The target is the fibronectin type-III domain of human collagen alpha-1(XX) chain, a small β-sandwich fold.

Target sequence: PRHLGFSDVSHDAARVFWEGAPRPVRLVRVTYVSSEGGHSGQTEAPGNATSATLGPLSSSTTYTVRVTCLYPGGGSSTLTGRVTTKKA

The binder is a nanobody of 125 residues, numbered sequentially along the chain, as is the target.

Starting binder sequence: QVQLVETGGGLVQAGGSLRLSCAASGRSIRDYRMAWFRQAPGTEREFVALILLKGGTLYADSVKGRFVISRDNDKNMAYLQMNSLKSEDTAIYYCGALRVTDGYYVINRDTMDYWGQGTQVTVSS

Predicted starting complex, target first:
């Protein structure tokens, strides 16, 4: 199974990273939603990216993070993980 | 049970290079993500570099482009090549190992399964 990793977790940011897909990727979309549902965001990265920085985030907050690889000609794959920011 | 021992630390002039080694015993590192962290006096242990099972790497912004993490699974070793060293790189460097599991994971000082004892790197100006 594929793995979604998190590093550099602070009170207002985190880095998410993933292993590259087994085939070329057109675009990577990263979304995050707080567990309470009140804060969300999205960013995009080039298809060859393997990490992205999330922020600004709320402190002491758990986010569900999804990393979606979009393939040429359609189709996608998604990795999901959760990360909790530190107290401010 | 994995035991980790770092070697290769020392005193080096700014702009110089140093290579750290992390020898593992007890189990093969093939099942582990390997990382380097560092801790300067008065600070928390901070992430430096990570290498995944298939060779993917991640670096702290402060070292990207200057440090290179690598692994040799046959020798049960991980390495950190440190180039263009700065005084800010002075710290105790720790090797860490994190077992691969399904799903997601967090890399920080509290989540590594095993730590080495550390090796001192001192960069003089």
């Amino acid at each position: 199974p594929r793995h979604l990793g998190f590093s550099d977790v602070s009170h207002d940011a985190a880095r998410v990273f993933w292993e590259g897909a087994p085939r070329p990727v057109r675009l990577v979309r990263v979304t995050y939603v707080s567990s309470e549902g009140g804060h969300s965001g999205q960013t995009e990265a080039p298809g060859n990216a393997t990490s992205a920085t999330l922020g600004p985030l709320s402190s002491s907050t758990t986010y569900t993070v999804r990393v979606t690889c979009l393939y040429p000609g359609g189709g996608s794959s998604t990795l999901t993980g959760r990360v909790t920011t530190k107290k401010a | 049970q994995v035991q980790l021992v770092e070697t290769g630390g020392g005193l080096v002039q700014a702009g110089g290079s140093l290579r750290l080694s992390c020898a593992a015993s007890g189990r093969s590192i093939r099942d582990y993500r390997m990382a380097w962290f560092r801790q300067a006096p008065g600070t928390e242990r901070e992430f430096v570099a990570l290498i995944l099972l298939k060779g993917g790497t991640l670096y702290a912004d402060s070292v990207k482009g200057r440090f290179v993490i690598s692994r040799d699974n046959d020798k049960n070793m991980a390495y950190l090549q440190m180039n263009s060293l700065k005084s800010e790189d002075t710290a105790i460097y720790y090797c860490g190992a994190l077992r691969v599991t399904d799903g997601y994971y967090v890399i920080n000082r509290d989540t590594m399964d095993y730590w080495g004892q550390g090796t001192q790197v001192t960069v003089s100006s």

The site centres on the target strand L4–S7. The binder's CDR3 runs beside it, with backbone hydrogen bonds from G103, Y105 and I107. Nearby lie target residues R15, F17 and E19, which face the binder's CDR2, and the stretch T80–T84, near the middle of CDR3. The surface is therefore mixed: greasy at F6 and F17, positive at R15 and R82, negative at E19.

Every gain, loss or neutral effect described below is a computational estimate, as are the structures; nothing here is measured. Each candidate is compared with the template, the best design so far, which at first is the starting binder.

Candidate 1: Y105R + V106A

Both swaps fall in CDR3. In the template, Y105 packs against target residues H3, L4, G5 and F17 and pairs through its backbone with L4 and F6; V106 rests on F6. The candidate is much less likely to bind, by the model, and the template stays. Neither new residue has a reliable modelled placement, so no replacement contacts can be read. Trading an aromatic ring for a positive charge at 105 may contribute, but the pair does not separate the two effects.

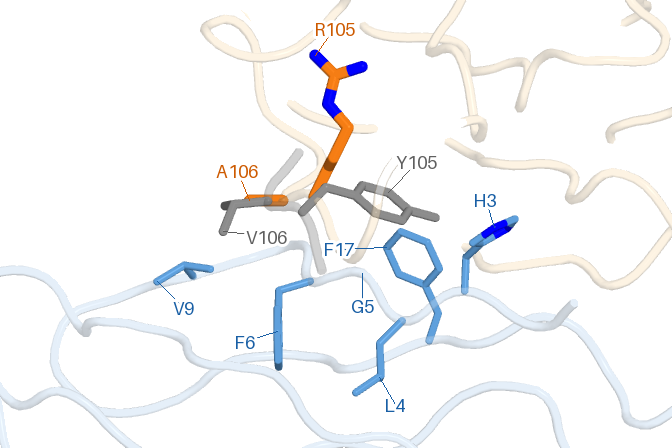
Y105R + V106A beside target residues H3, L4, G5, F6, V9 and F17, with the old side chains gray, the new ones orange and the target blue. Dashes in these pictures mark polar contacts in a single prediction; some don't hold up in repeat predictions, and the text doesn't count them.

Candidate 2: Y105L

This swap tests position 105 alone, replacing the same tyrosine and its contacts with H3, L4, G5, F6 and F17. Computed binding goes down sharply, and the template is kept. Again the model gives no dependable pose. Leucine is greasy but smaller and has no ring, so the likely inference is that hydrophobicity alone does not replace tyrosine here.

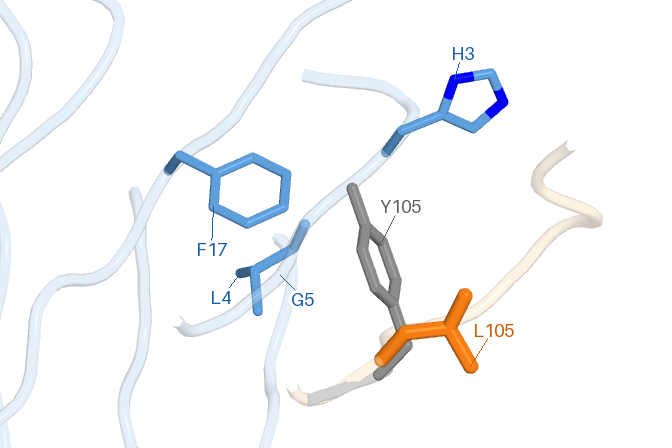
Y105L beside target residues H3, L4, G5 and F17.

Candidate 3: L58G + R109I

L58, in CDR2, packs on the target's R15 and F17. R109, in CDR3, sits near the target's K86, a pairing of like charges. Together the swaps are predicted to be very harmful, so the template does not change. No trustworthy placement emerges for G58 or I109. Glycine removes the whole greasy side chain facing F17, a plausible cause, though R109I is not tested separately.

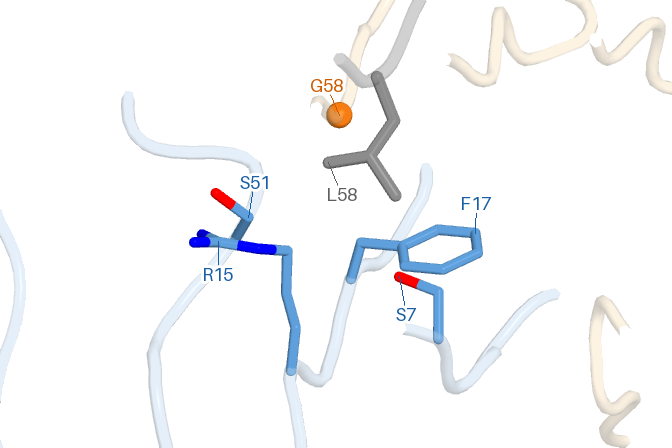
L58G beside target residues S7, R15, F17 and S51.

Candidate 4: G103W + Y105H

G103 pairs backbone to backbone with the target's L4, while Y105 makes the packing and pairing already described. This candidate is predicted to bind far more weakly, leaving the template in place. The modelled interface is too uncertain to show what W103 or H105 touches. Tryptophan adds great bulk where there was no side chain, and histidine is smaller than tyrosine; either could be responsible.

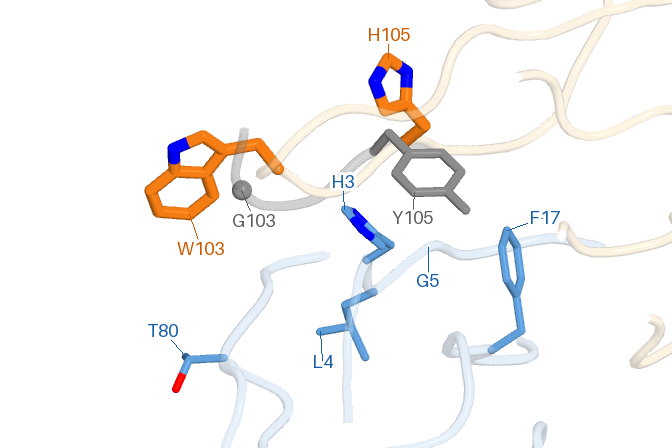
G103W + Y105H beside target residues H3, L4, G5, F17 and T80.

Candidate 5: Y104W + I107R

Y104 packs on the target's L4, F6, G81 and R82. I107 pairs through its backbone with F6 and lays its side chain on F17. By the model, the double swap is much less likely to bind, and it is not carried forward. Its contacts cannot be read with confidence. A charged arginine in place of a greasy isoleucine near F17 is a reasonable suspect, but W104 arrives with it.

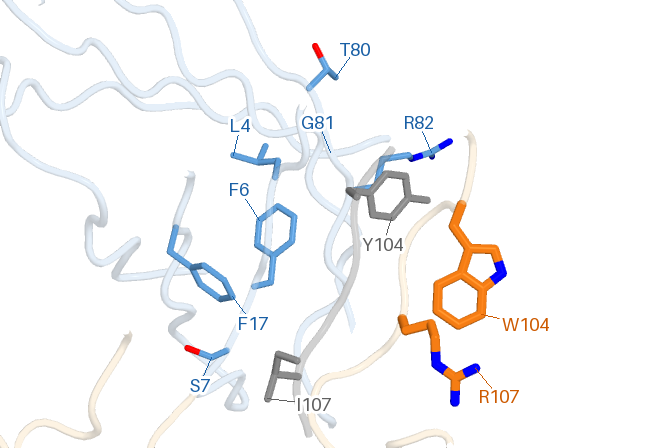
Y104W + I107R, laid onto the template's pose, beside target residues L4, F6, S7, F17, T80, G81 and R82.

Candidate 6: D102M + I107V

D102 makes only marginal contact with the target's H3; I107 has the role just described. The pair is predicted to be harmless, with binding about level, and the template keeps D102 and I107. M102 gains a backbone hydrogen bond to H3. V107 keeps its backbone pairing with F6 but no longer reaches F17, and V106 loses its contact with F6. Valine is smaller than isoleucine yet still greasy, which may explain why the change is tolerated.

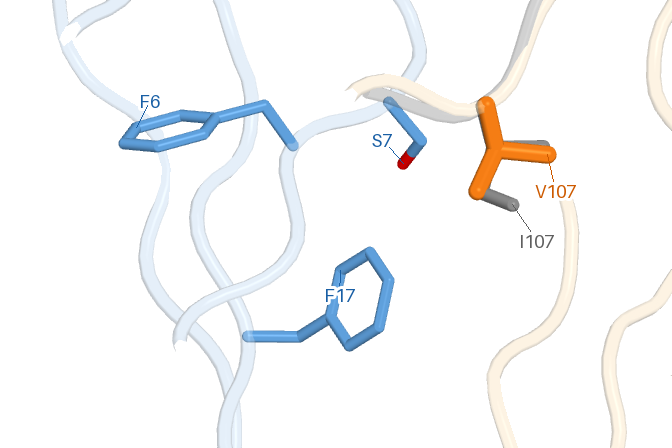
I107V beside target residues F6, S7 and F17.

Candidate 7: G56A + Y104D

G56, in CDR2, has no steady contact with the target, while Y104 packs on L4, F6, G81 and R82. Computed binding goes up, and both swaps enter the template. A56 now packs on E19 and T50. D104 keeps L4 and G81, and its side chain hydrogen-bonds to the backbone of R82. Elsewhere, L52 gains F17, K54 gains contacts with E19, and Y105 loses H3. Aspartate's negative charge may suit the surroundings of R82, but the two swaps cannot be credited separately.

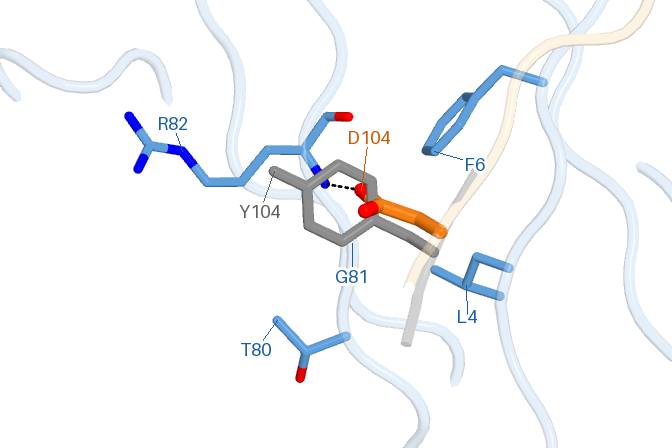
Y104D beside target residues L4, F6, T80, G81 and R82.

Candidate 8: L52G

In the current template L52, in CDR2, packs on the target's F17 and E19. Replacing it with glycine makes the design more likely to bind, by the model, so G52 joins the template. G52 itself has only a trace of contact with E19. Around it, R33 forms a salt bridge with E19, A56 reaches F17, and T57 makes a backbone hydrogen bond to T50; K54 loses its contacts with E19, and Y105 loses F17. Removing a bulky greasy side chain beside an acid perhaps leaves room for the better-matched arginine.

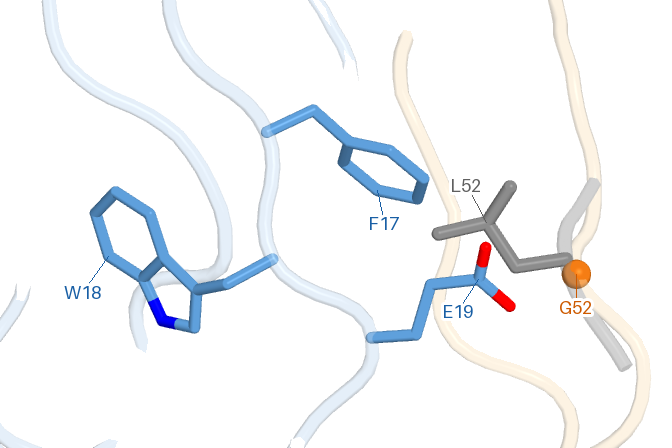
L52G beside target residues F17, W18 and E19.

Candidate 9: A56M + Y59F

A56 packs on F17, E19 and T50, and Y59 makes a backbone hydrogen bond to R15. The combination is predicted to bind much more weakly, and the template stands. M56 keeps F17 and E19 but loses T50, while F59 has little contact left with R15. R33 loses its salt bridge with E19, and the backbone bonds from L53 to E19 and from T57 to T50 disappear. New packing by Y105 and I107 on F17, and by V106 on F6, does not compensate. Methionine's extra size may disturb CDR2, though Y59F shares the doubt.

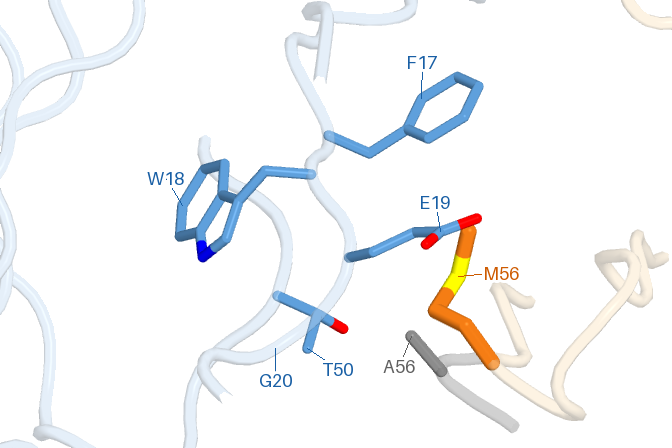
A56M beside target residues F17, W18, E19, G20 and T50.

Candidate 10: R33K + I107K

R33, in CDR1, packs on E19 and forms a salt bridge with it. I107 pairs with F6 and, in this template, packs on S7. The two swaps are predicted to be severely harmful, and neither is retained. No firm pose shows their new contacts. K33 preserves the positive charge, so the charge newly placed at 107 looks the likelier problem, although it is not tested alone.

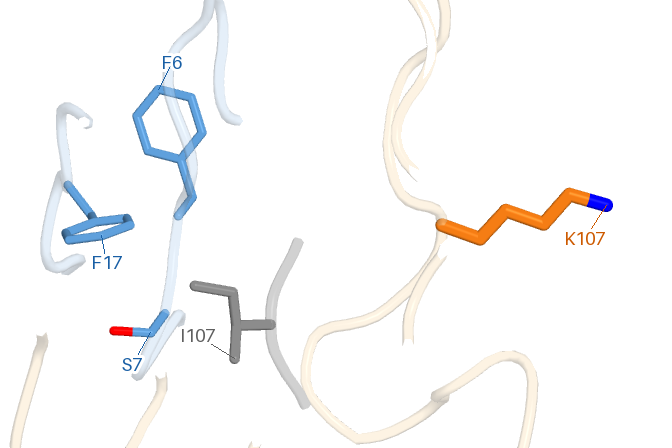
I107K, laid onto the template's pose, beside target residues F6, S7 and F17.

Candidate 11: D102E + D104A

D102 only grazes H3. D104 packs on F6 and G81, and its side chain hydrogen-bonds to the backbone of R82. Computed binding falls steeply, and the template remains. E102 meets H3 as slightly as before. A104 keeps F6 alone, while Y105 regains H3. Alanine cannot replace aspartate's charge or side-chain hydrogen bond, the probable source of the loss, though the pair leaves this unproven.

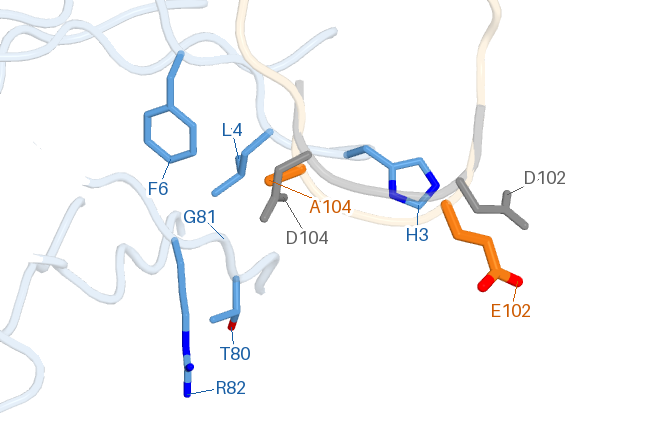
D102E + D104A beside target residues H3, L4, F6, T80, G81 and R82.

Candidate 12: Y59M + V106Y

Y59 contributes its backbone hydrogen bond to R15, and V106 makes only slight contact with F6. The candidate is predicted to bind more tightly, and both swaps are carried forward. M59 keeps the bond to R15. Y106 packs on V9 and V83, and its side chain hydrogen-bonds to the backbone of T84; the salt bridge between the binder's D61 and R15 is lost. Tyrosine's larger, partly polar side chain probably suits this edge better than valine, with Y59M's share unknown.

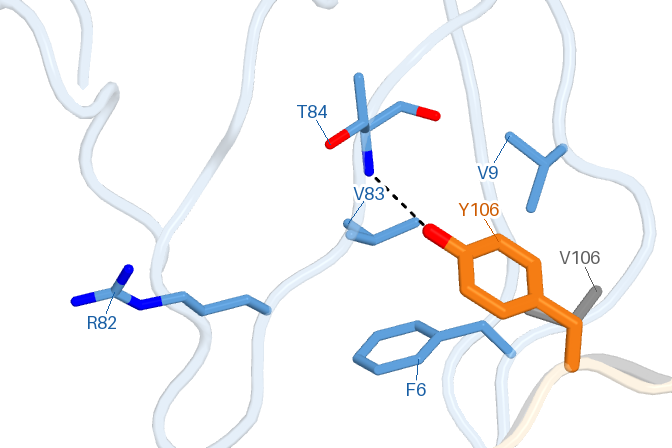
V106Y beside target residues F6, V9, R82, V83 and T84.

Candidate 13: T57M

T57, in CDR2, makes a backbone hydrogen bond to T50. Swapping it for methionine is predicted to be neutral, and the template keeps threonine. M57 makes the same bond, and D61 recovers its salt bridge with R15. Because the contact comes from the backbone, the side chain probably matters little.

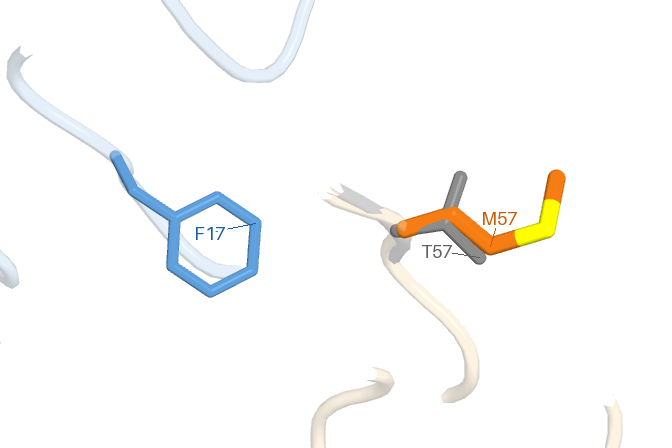
T57M beside target residue F17.

Candidate 14: Y105Q + Y106T

Y105 pairs with L4 and F6 and packs on L4 and G5; Y106 holds V9, V83 and the backbone of T84. By the model, this candidate is much less likely to bind, so the template is unchanged. Q105 keeps only the pairing with F6, and T106 makes only faint contact with F6 and V9. R33 exchanges its salt bridge with E19 for a side-chain hydrogen bond to the backbone of H3. Both replacements lack an aromatic ring, which likely accounts for much of the lost packing, but their effects are not separated.

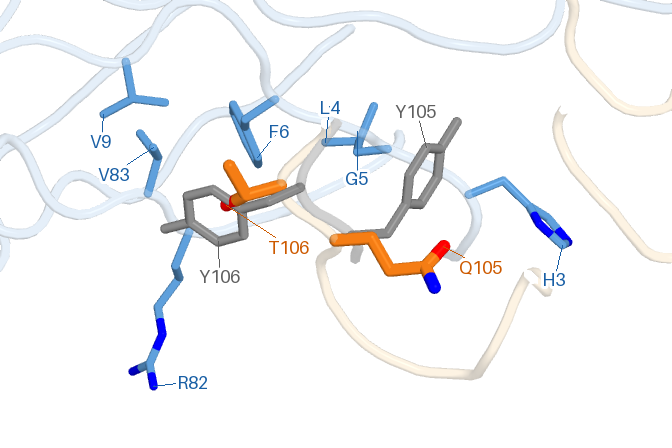
Y105Q + Y106T beside target residues H3, L4, G5, F6, V9, R82 and V83.

Candidate 15: Y105I

Here Y105 is replaced alone, with the same pairing and packing at stake. Computed binding drops heavily, and tyrosine stays in the template. I105 preserves both backbone pairings but packs on H3 instead of L4 and G5. Y106 also shifts, giving up V9, V83 and T84 for F6 and the backbone of R82. Since the pairing survives, the missing aromatic ring is a likely reason for the fall.

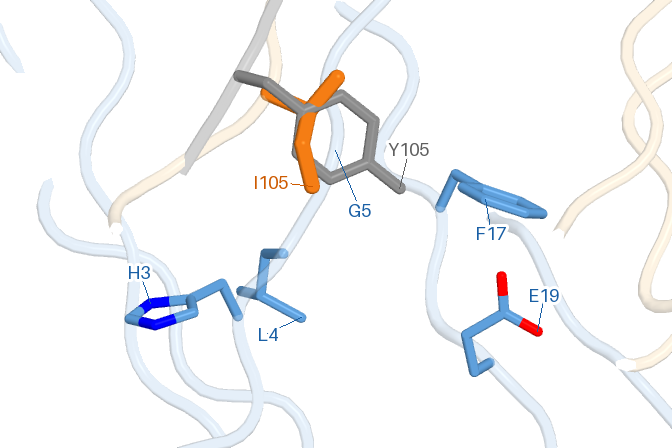
Y105I beside target residues H3, L4, G5, F17 and E19.

Candidate 16: A56S

A56 packs on F17, E19 and T50. The serine swap leaves predicted binding essentially level, and the template keeps alanine. S56 holds all three contacts and adds hydrogen bonds to E19 and to the backbone of G20. At the same time, R33 loses its salt bridge with E19, so gains and losses may offset each other.

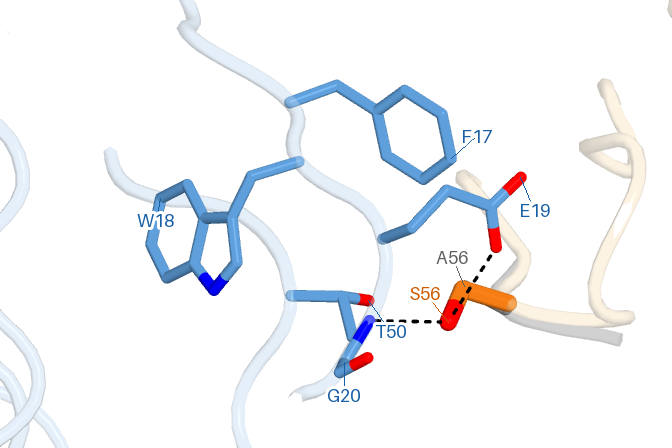
A56S beside target residues F17, W18, E19, G20 and T50.

The best design overall

The last template is the best design. It differs from the starting binder by L52G, G56A, Y59M, Y104D and V106Y, and is predicted to bind far more tightly.

Best design sequence: QVQLVETGGGLVQAGGSLRLSCAASGRSIRDYRMAWFRQAPGTEREFVALIGLKGATLMADSVKGRFVISRDNDKNMAYLQMNSLKSEDTAIYYCGALRVTDGDYYINRDTMDYWGQGTQVTVSS

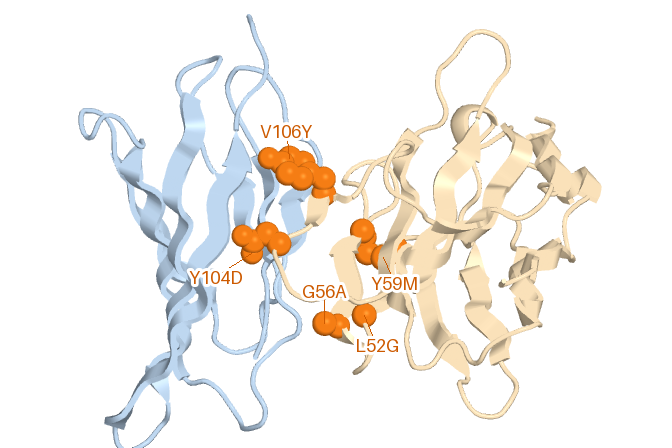
The whole complex, with the target pale blue, the binder pale orange and the side chains that differ from the start shown as orange spheres.

What this target wants from a binder

The predictions favor a CDR3 that pairs along L4–F6 and carries tyrosine at 105. Leucine and isoleucine each fail there alone, and arginine, histidine and glutamine fare badly in pairs, so neither grease nor backbone pairing seems sufficient. At 104, aspartate is favored near R82, and at 106 a tyrosine that reaches V9, V83 and T84, though both arrive with other swaps. Position 107 appears to need a greasy side chain: valine is tolerated, while the candidates with arginine or lysine there do poorly.

In CDR2, glycine at 52 is clearly favored, and a small residue at 56, alanine or serine, looks safer than methionine. Leucine at 58 is worth keeping for R15 and F17, though its loss is tested only alongside another swap. Position 57 tolerates change, and methionine at 59 is compatible with the best design. An arginine at 33 can pair with E19, but that salt bridge is not indispensable, since A56S loses it at no predicted cost. The main things to avoid are positive charge at 105 or 107, loss of the ring at 105, and bulk at 52.